# Reshaping a minibinder for a Spiroplasma Panacea domain protein

The target was the antitoxin SocA-like Panacea domain-containing protein from Spiroplasma, or possibly one domain of it.

Target sequence: MFFYSKKDFISYLLNLMSKLQSEMPNLKITQIQIQKTIYIIYAYYLLYRTPICNINFETWRWGPVIYELWKEQTKYKGNNVPLDFDEKLYEKYLELWNNEVRICEVIIRFLMKLKTWDIVKICHEQTPWKKFYRPNRKNLMKDEDIINFHKVSSDNLFSYLNFILIKENLF

Starting minibinder, 64 residues: MTIDEYHNGVAEIFRLQPNEETREDAEIVIREARRLVRTDPSGARRYRRQIRELERLIREYDAR

The predicted pose of the binder on its target:
């Protein structure tokens, strides 16, 4: 699974989240959960699978951020972000990358059920953002920074993601 | 990925999100660790320790 542009990768993941949102109408999906879920899937694929695309995350006080996505979603504040499902786009990627779509759906379903505080805590412990975060600066976090941070770490989140994927026969 | 890594991930998530699903995950890891006690004697002490830890977490969850 590979995306020429980060825009297409973001749109792909937002579409999967919108599908879950329609299946679970009481589920609140905030902009923070969206940002963290995109980061976790990106980092998981970079570390344990095949790199999907190239994203340089900005380092903000509350962790890694895709600026253009934050700009679009900040108007929702801490509320649910309404996402529009594109069934044709979903069926396209399901046909092209059936296994990878299923993997992403398992990961998204797990992460979206976590409380917002728990996903933020996990991301702060599992990212090199402290090393690059500086007040009033937009330092970019590269793939090598992510790889080097996790190289020496027994990462309990990614270990659990691998466990649930094996349980689903999706590794 | 090793049984040690699965143990660490499953135990942390069970502590964070104690529910029937994460309880079942802990039971799955226990069953695999019990198998490894029999089939890999060199790690048996480690596997038994992991089993005791997960069994304790399950008992704490069940007592709620």
């Amino acid at each position: 699974m590979f995306f020429y542009s980060k825009k297409d990768f973001i749109s792909y993941l937002l579409n999967l989240m919108s599908k879950l949102q329609s299946e679970m109408p009481n589920l609140k999906i905030t902009q923070i959960q969206i940002q963290k879920t995109i980061y976790i899937i990106y980092a998981y694929y970079l570390l344990y699978r095949t790199p999907i695309c190239n994203i340089n995350f900005e380092t903000w006080r509350w962790g890694p951020v895709i600026y253009e996505l934050w700009k679009e979603q900040t108007k929702y504040k801490g509320n649910n972000v309404p996402l529009d499902f594109d069934e044709k786009l979903y069926e396209k990627y399901l046909e092209l990358w059936n296994n990878e779509v299923r993997i992403c759906e398992v990961i998204i379903r797990f992460l979206m059920k976590l409380k917002t505080w728990d996903i933020v805590k996990i991301c702060h412990e599992q990212t090199p953002w402290k090393k690059f975060y500086r007040p009033n600066r937009k330092n970019l976090m590269k793939d090598e920074d992510i790889i080097n941070f996790h190289k020496v770490s027994s990462d309990n989140l990614f270990s659990y993601l691998n466990f649930i994927l094996i349980k689903e026969n999706l590794f | 990925m090793t049984i040690d890594e699965y143990h660490n991930g499953v135990a942390e998530i069970f502590r964070l999100q104690p529910n029937e699903e994460t309880r079942e995950d802990a039971e799955i890891v226990i069953r695999e660790a019990r198998r490894l006690v029999r089939t890999d004697p060199s790690g048996a002490r480690r596997y038994r320790r992991q089993i005791r830890e997960l069994e304790r977490l399950i008992r704490e969850y069940d007592a709620r």

All structures were computed, and each substitution's effect was judged from the predicted interface rather than measured.

## Helices 2 and 3 and the loop after helix 1

The first step, D25V in binder helix 2, was predicted to diminish binding. D25 had formed a hydrogen bond with target Y160 and a salt bridge with K167 while resting against F163. Valine touched target Y160, F163 and I164, but its hydrocarbon side chain could make neither polar interaction. The nonpolar contact apparently did not repay that loss, and the starting sequence remained the working design.

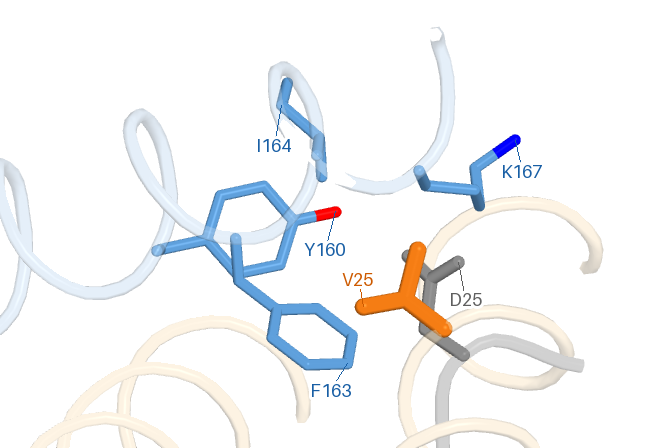
D25V beside target Y160, F163, I164 and K167, with the old side chain in gray, the new one in orange and target residues in blue. In every panel, a dashed line is a polar contact in that particular model; the text follows the consensus of the predictions, so the two can differ.

Step 2, Q17D in the loop after helix 1, left predicted binding about the same. Both side chains lay against target L114, but aspartate lacked glutamine's hydrogen bond to D118, and binder E12 lost its hydrogen bond to target N156. Neither bond seemed to contribute much. The substitution was not kept.

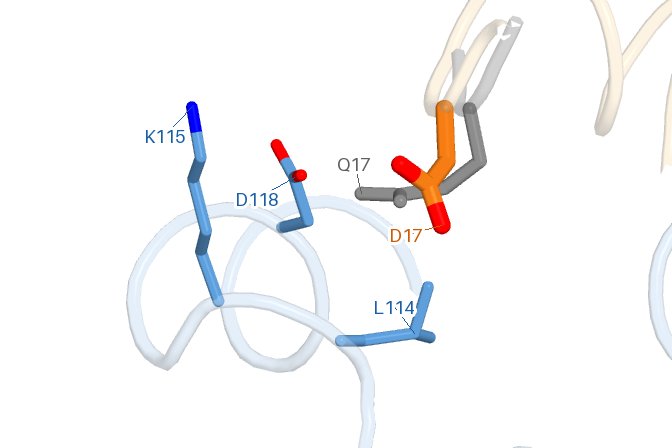
Q17D with target L114, K115 and D118.

With Q50M in helix 3, step 3 came out ahead in the prediction. Neither glutamine nor methionine made a consistent contact with the target, so the contacts did not explain the gain. This variant became the working design.

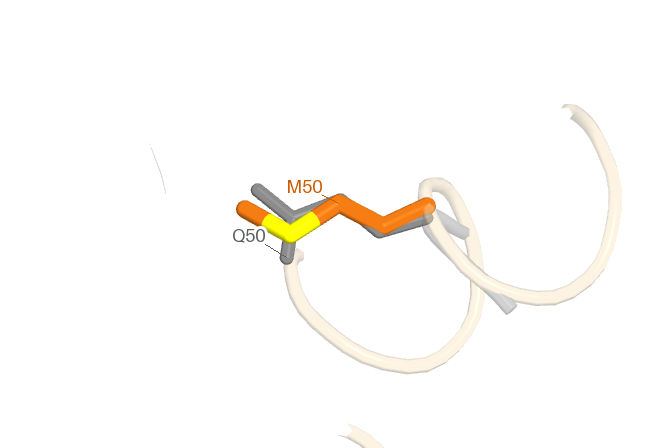
Q50M, with no target residue near enough to be drawn.

Step 4 introduced D25P, and the variant was predicted to bind much more weakly. Proline stayed against target Y160 and F163 but gave up the hydrogen bond to Y160 and the salt bridge to K167. New salt bridges from binder E21 and E24 to target K113 and K167, respectively, did not make up the difference. Proline also lacks a backbone amide hydrogen and may have disturbed helix 2. D25 stayed.

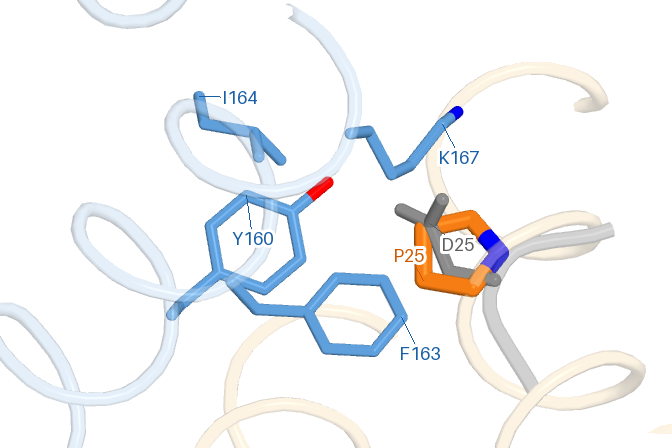
D25P with target Y160, F163, I164 and K167.

## The face against target Y160 and F163

Step 5 combined M1Y at the N-terminus, G9N in helix 1 and D25L, and fell far behind in the prediction. Previously, M1 had touched target S159 and N162, G9 had grazed N156, S159 and Y160, and D25 had bonded to Y160 and K167. The variant could not be placed reliably on the target and was dropped. Leucine could not have preserved the aspartate's polar bonds, but any of the three changes might have contributed.

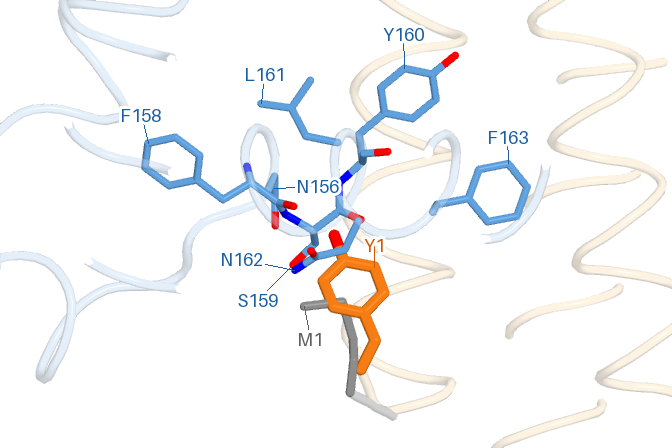
M1Y, overlaid on the earlier design's pose, near target S159, N162 and F163.

In step 6, V10Y in helix 1 with D25Y and I28W in helix 2 was predicted to diminish binding sharply. All three original side chains had leaned on target F163, and V10 and D25 also met Y160. Three large aromatic groups may have overcrowded this patch, although no dependable binding geometry emerged to show it. None was retained.

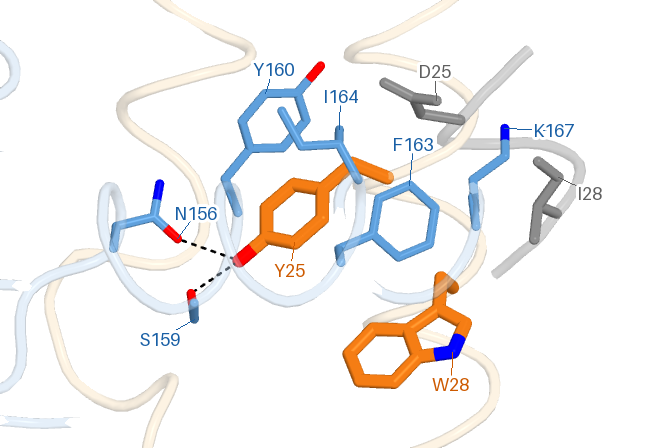
D25Y and I28W near target Y160, F163, I164 and K167.

I28F alone, in step 7, also came out far behind in the prediction. Phenylalanine touched target F163 just as isoleucine had, so no lost contact accounted for the drop. A broad, rigid ring may simply have fitted poorly there, and the working design kept I28.

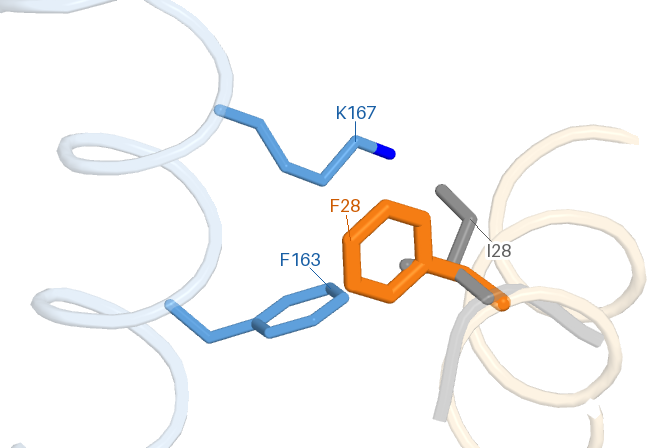
I28F with target F163 and K167.

## Helix 1 and its neighbors

The step 8 variant, L16F near the end of helix 1, was predicted to bind more weakly. Leucine had rested on target D118 and I122, whereas phenylalanine met K121 and I122. The shift suggested that leucine's shape matched this surface better than a flat ring did, and L16 stayed.

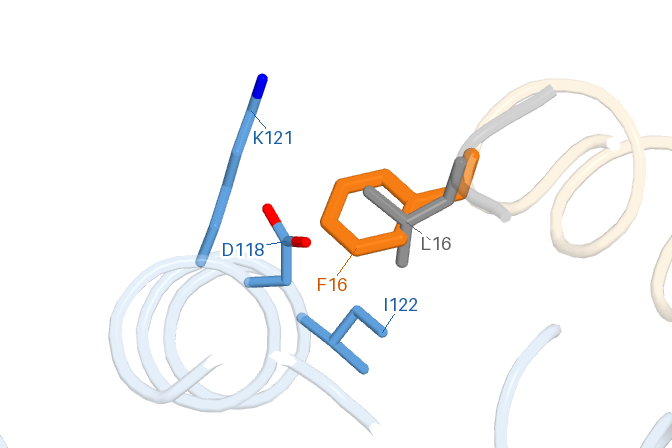
L16F with target D118, K121 and I122.

Step 9 made the substitution V10I, which was predicted to diminish binding greatly. Both residues sat against target Y160 and F163, so the contacts gave no direct explanation. Isoleucine is only one methylene group larger than valine, which suggested very little spare room against these rings. Valine was retained.

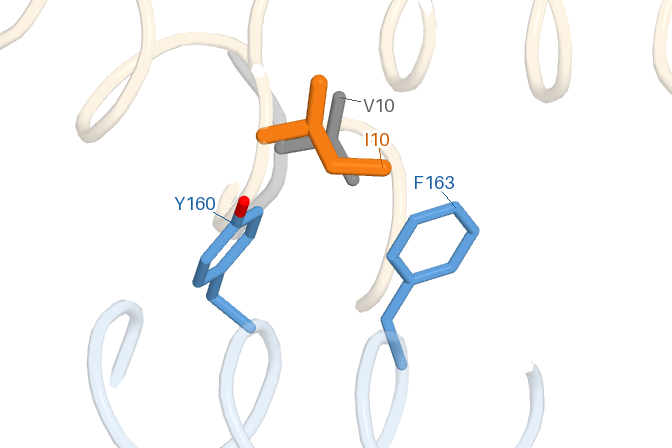
V10I with target Y160 and F163.

M1I, V10L and D25P together put step 10 far behind in the prediction. The original residues had engaged target S159, N162, Y160, F163 and K167, but the variant's placement was too uncertain to assign new contacts. D25P had already been costly alone, and leucine again enlarged position 10, though their shares here could not be separated. The set was discarded.

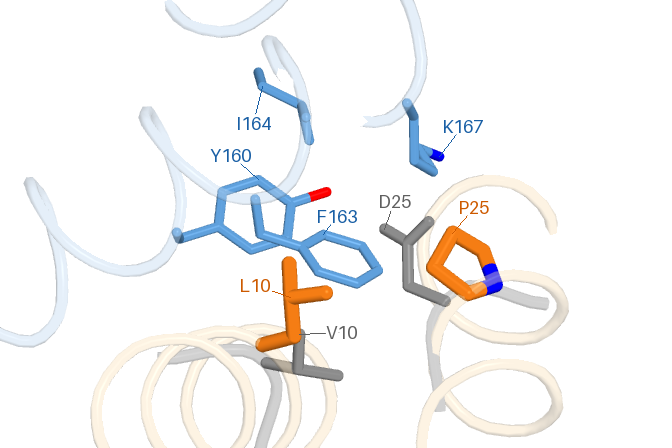
D25P and V10L, overlaid on the earlier design's pose, with target Y160, F163, I164 and K167.

Step 11 joined Y6R and N8Q in helix 1 with V29L in helix 2, and was predicted to bind far more weakly. Y6 had covered target F163 and I166, V29 had touched F163, and N8 had only brushed N156. No trustworthy arrangement of the new complex was found. A charge beside the hydrophobic patch or extra bulk at position 29 were possible causes, and the working design was unchanged.

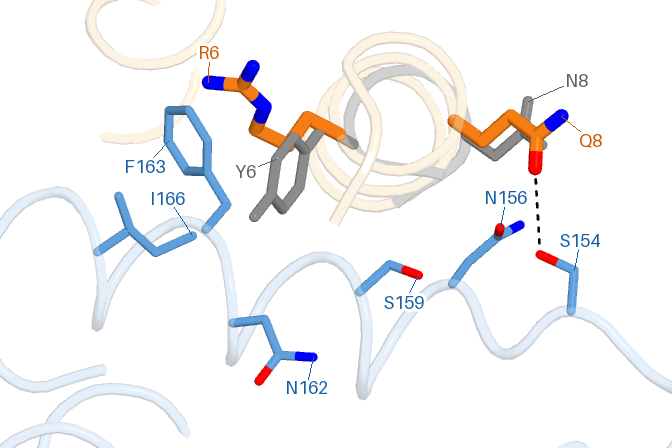
Y6R and N8Q near target N156, N162, F163 and I166.

In step 12, G9I was predicted to diminish binding severely. Glycine, which has no side chain, had lain just within reach of target N156, S159 and Y160. With isoleucine, the binder had no well-defined position on the target. A bulky, branched group probably prevented the close approach of helix 1, and G9 was kept.

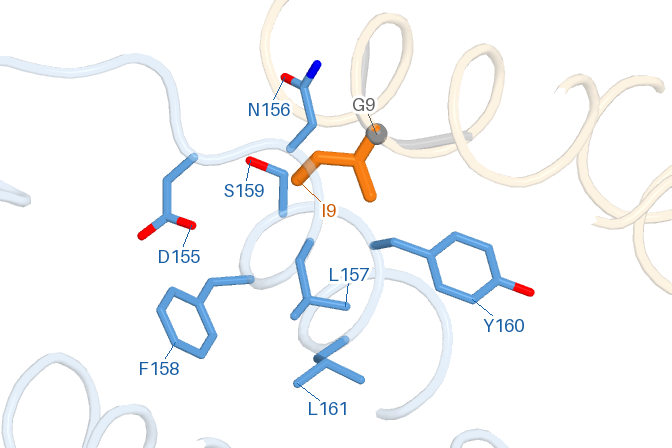
G9I, overlaid on the earlier design's pose, near target N156, S159 and Y160.

Step 13 brought together Y6M, H7Y and Q17D, and the variant was predicted to bind more tightly. M6 kept tyrosine's contact with target F163 but not with I166, while binder M1 now reached both. The slimmer, flexible methionine may have let the N-terminus settle onto this nonpolar surface. Position 7 had no stable target contact before or after, D17 stayed against target L114, and binder E12 lost its hydrogen bond to target N156. Q17D alone had been neutral in an earlier design, hinting that the gain involved the other changes, but neither was tested separately. All three entered the working design.

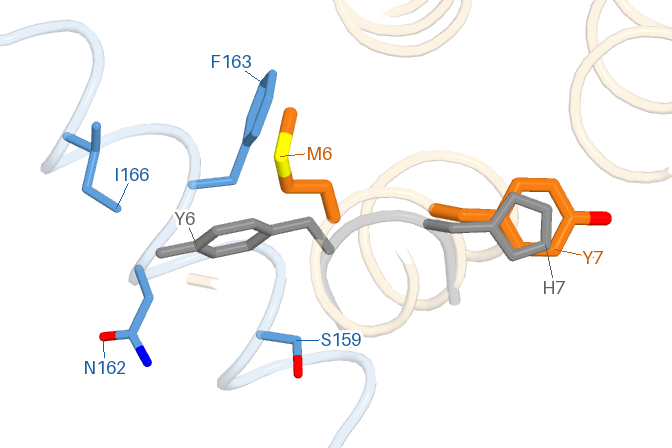
Y6M and H7Y with target S159, N162, F163 and I166.

Step 14, with E5Y and I13F in helix 1 and E21D in helix 2, came out far behind in the prediction. Where E5 had scarcely reached target S159, Y5 lay against it, with a backbone hydrogen bond to it and another hydrogen bond to N162. F13 kept isoleucine's contacts with target F110 and Y160 and added I122 and L157. Position 21 made no lasting contact in either form, and binder M1 left target S159. The mostly richer contacts did not explain the loss, though F13 may have been too large for its site. The variant was set aside.

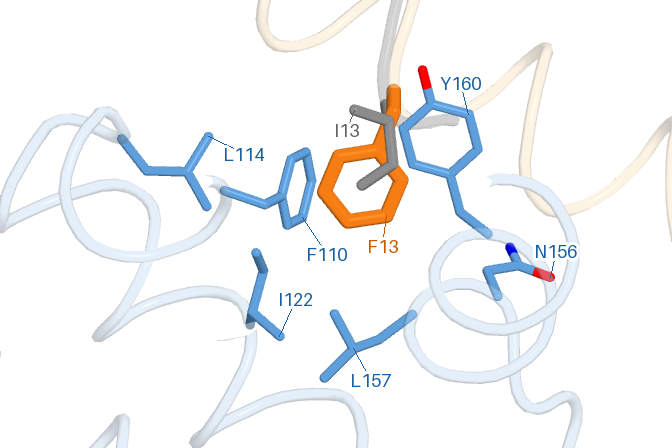
I13F among target F110, I122, L157 and Y160.

E12P, I13N and L16V, all in helix 1, were predicted to diminish binding greatly in step 15. P12 still touched target N156 but may have distorted the helix. N13 added a hydrogen bond to target Y160, yet put a polar amide where isoleucine had met the rings of F110 and Y160. The shorter V16 lost leucine's hold on target D118 and I122. Each was a plausible liability, and none was carried forward.

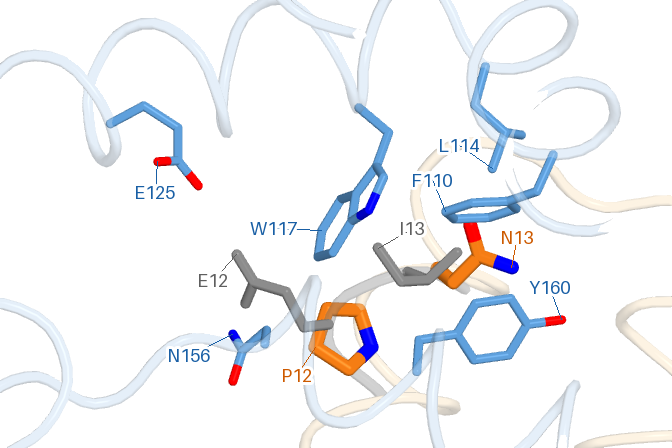
I13N and E12P near target F110, E125, N156 and Y160.

Step 16, G9S, came out about level in the prediction. Serine turned glycine's glancing approach to target N156, S159 and Y160 into fuller contact. Binder E12 also regained its hydrogen bond to target N156, and binder E21 formed a salt bridge with target K113. There seemed to be room for a small side chain, but with no clear benefit, glycine stayed.

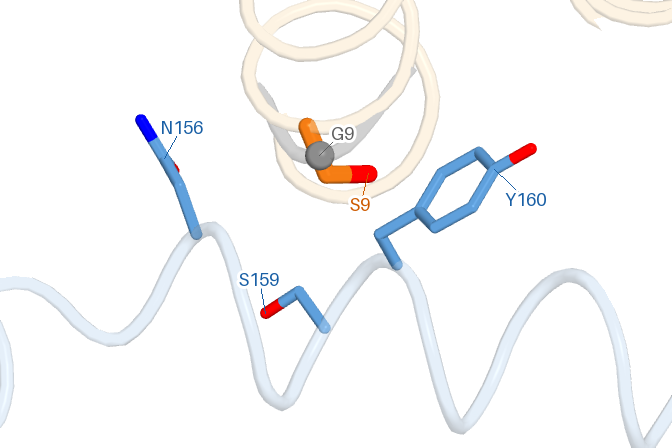
G9S with target N156, S159 and Y160.

In step 17, E12Y was predicted to boost binding. Glutamate had touched target N156 while holding its negative charge close to that of E125. Tyrosine kept the N156 contact, extended to target I122 and Q126, and formed a hydrogen bond with E125. Replacing a likely repulsion with a bond and a broader contact probably explained the gain. Elsewhere, binder L16 gained contact with target K121, while binder D17 came near the similarly charged target D118. Y12 joined the working design.

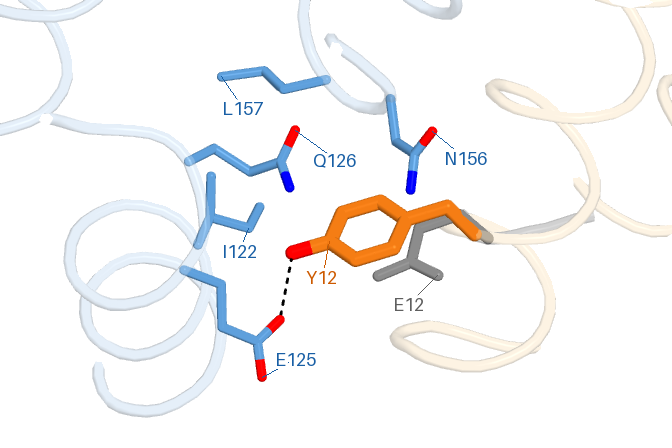
E12Y with target I122, E125, Q126 and N156.

## Helix 2 beside target F163

Step 18, I28Q, made no clear difference to predicted binding. Glutamine rested on target F163 as isoleucine had, perhaps through its methylene groups. Set beside I28F, this suggested that the position accepted a flexible polar side chain more readily than an aromatic ring. I28 was retained.

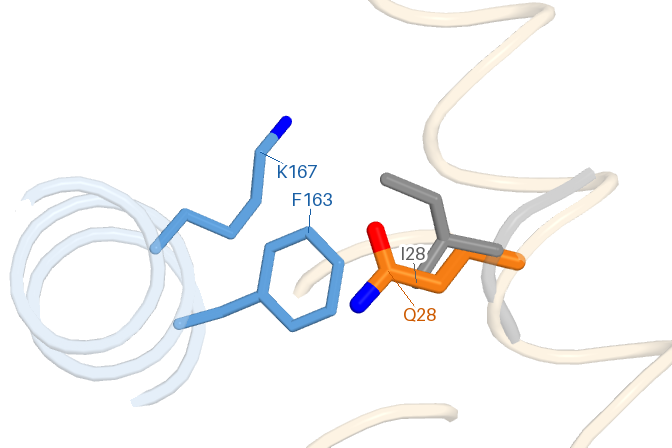
I28Q with target F163 and K167.

## The interface as a whole

The best design came from step 17 and carried Y6M, H7Y, E12Y, Q17D and Q50M. It was predicted to bind far more tightly than the starting design, with a confidently modelled interface.

Final sequence: MTIDEMYNGVAYIFRLDPNEETREDAEIVIREARRLVRTDPSGARRYRRMIRELERLIREYDAR

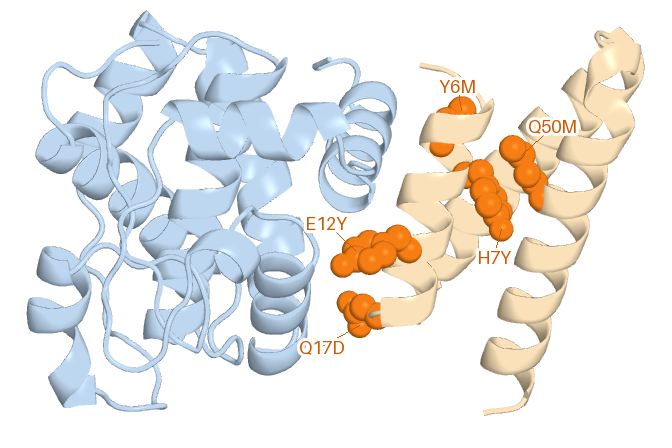
The final complex, with the target in pale blue, the binder in pale orange and side chains that differ from the start as orange spheres.

The predictions favored a binder that covered the target's aromatic residues with closely fitted aliphatic side chains: V10 against Y160 and F163, I13 against F110 and Y160, and M1, M6, I28 and V29 around F163. Leucine suited position 16 beside target I122. Position 9 did best with glycine or serine, and position 28 also tolerated glutamine. Binder Y7 and M50 were carried along without a clear interface role.

Polar groups were favored where they complemented the target. Aspartate at position 25 linked target Y160 and K167, and a neutral tyrosine at position 12 was preferred to a negative charge beside target E125. Position 17 accepted either glutamine or aspartate against target L114.

The predictions argued against replacing D25 with a nonpolar residue, adding bulk at position 9, enlarging V10, placing phenylalanine at 16 or 28, and putting proline in the contacting helices. Changes to I13 also fared poorly, though only in combinations. Overall, they favored matched size and charge over additional contacts alone.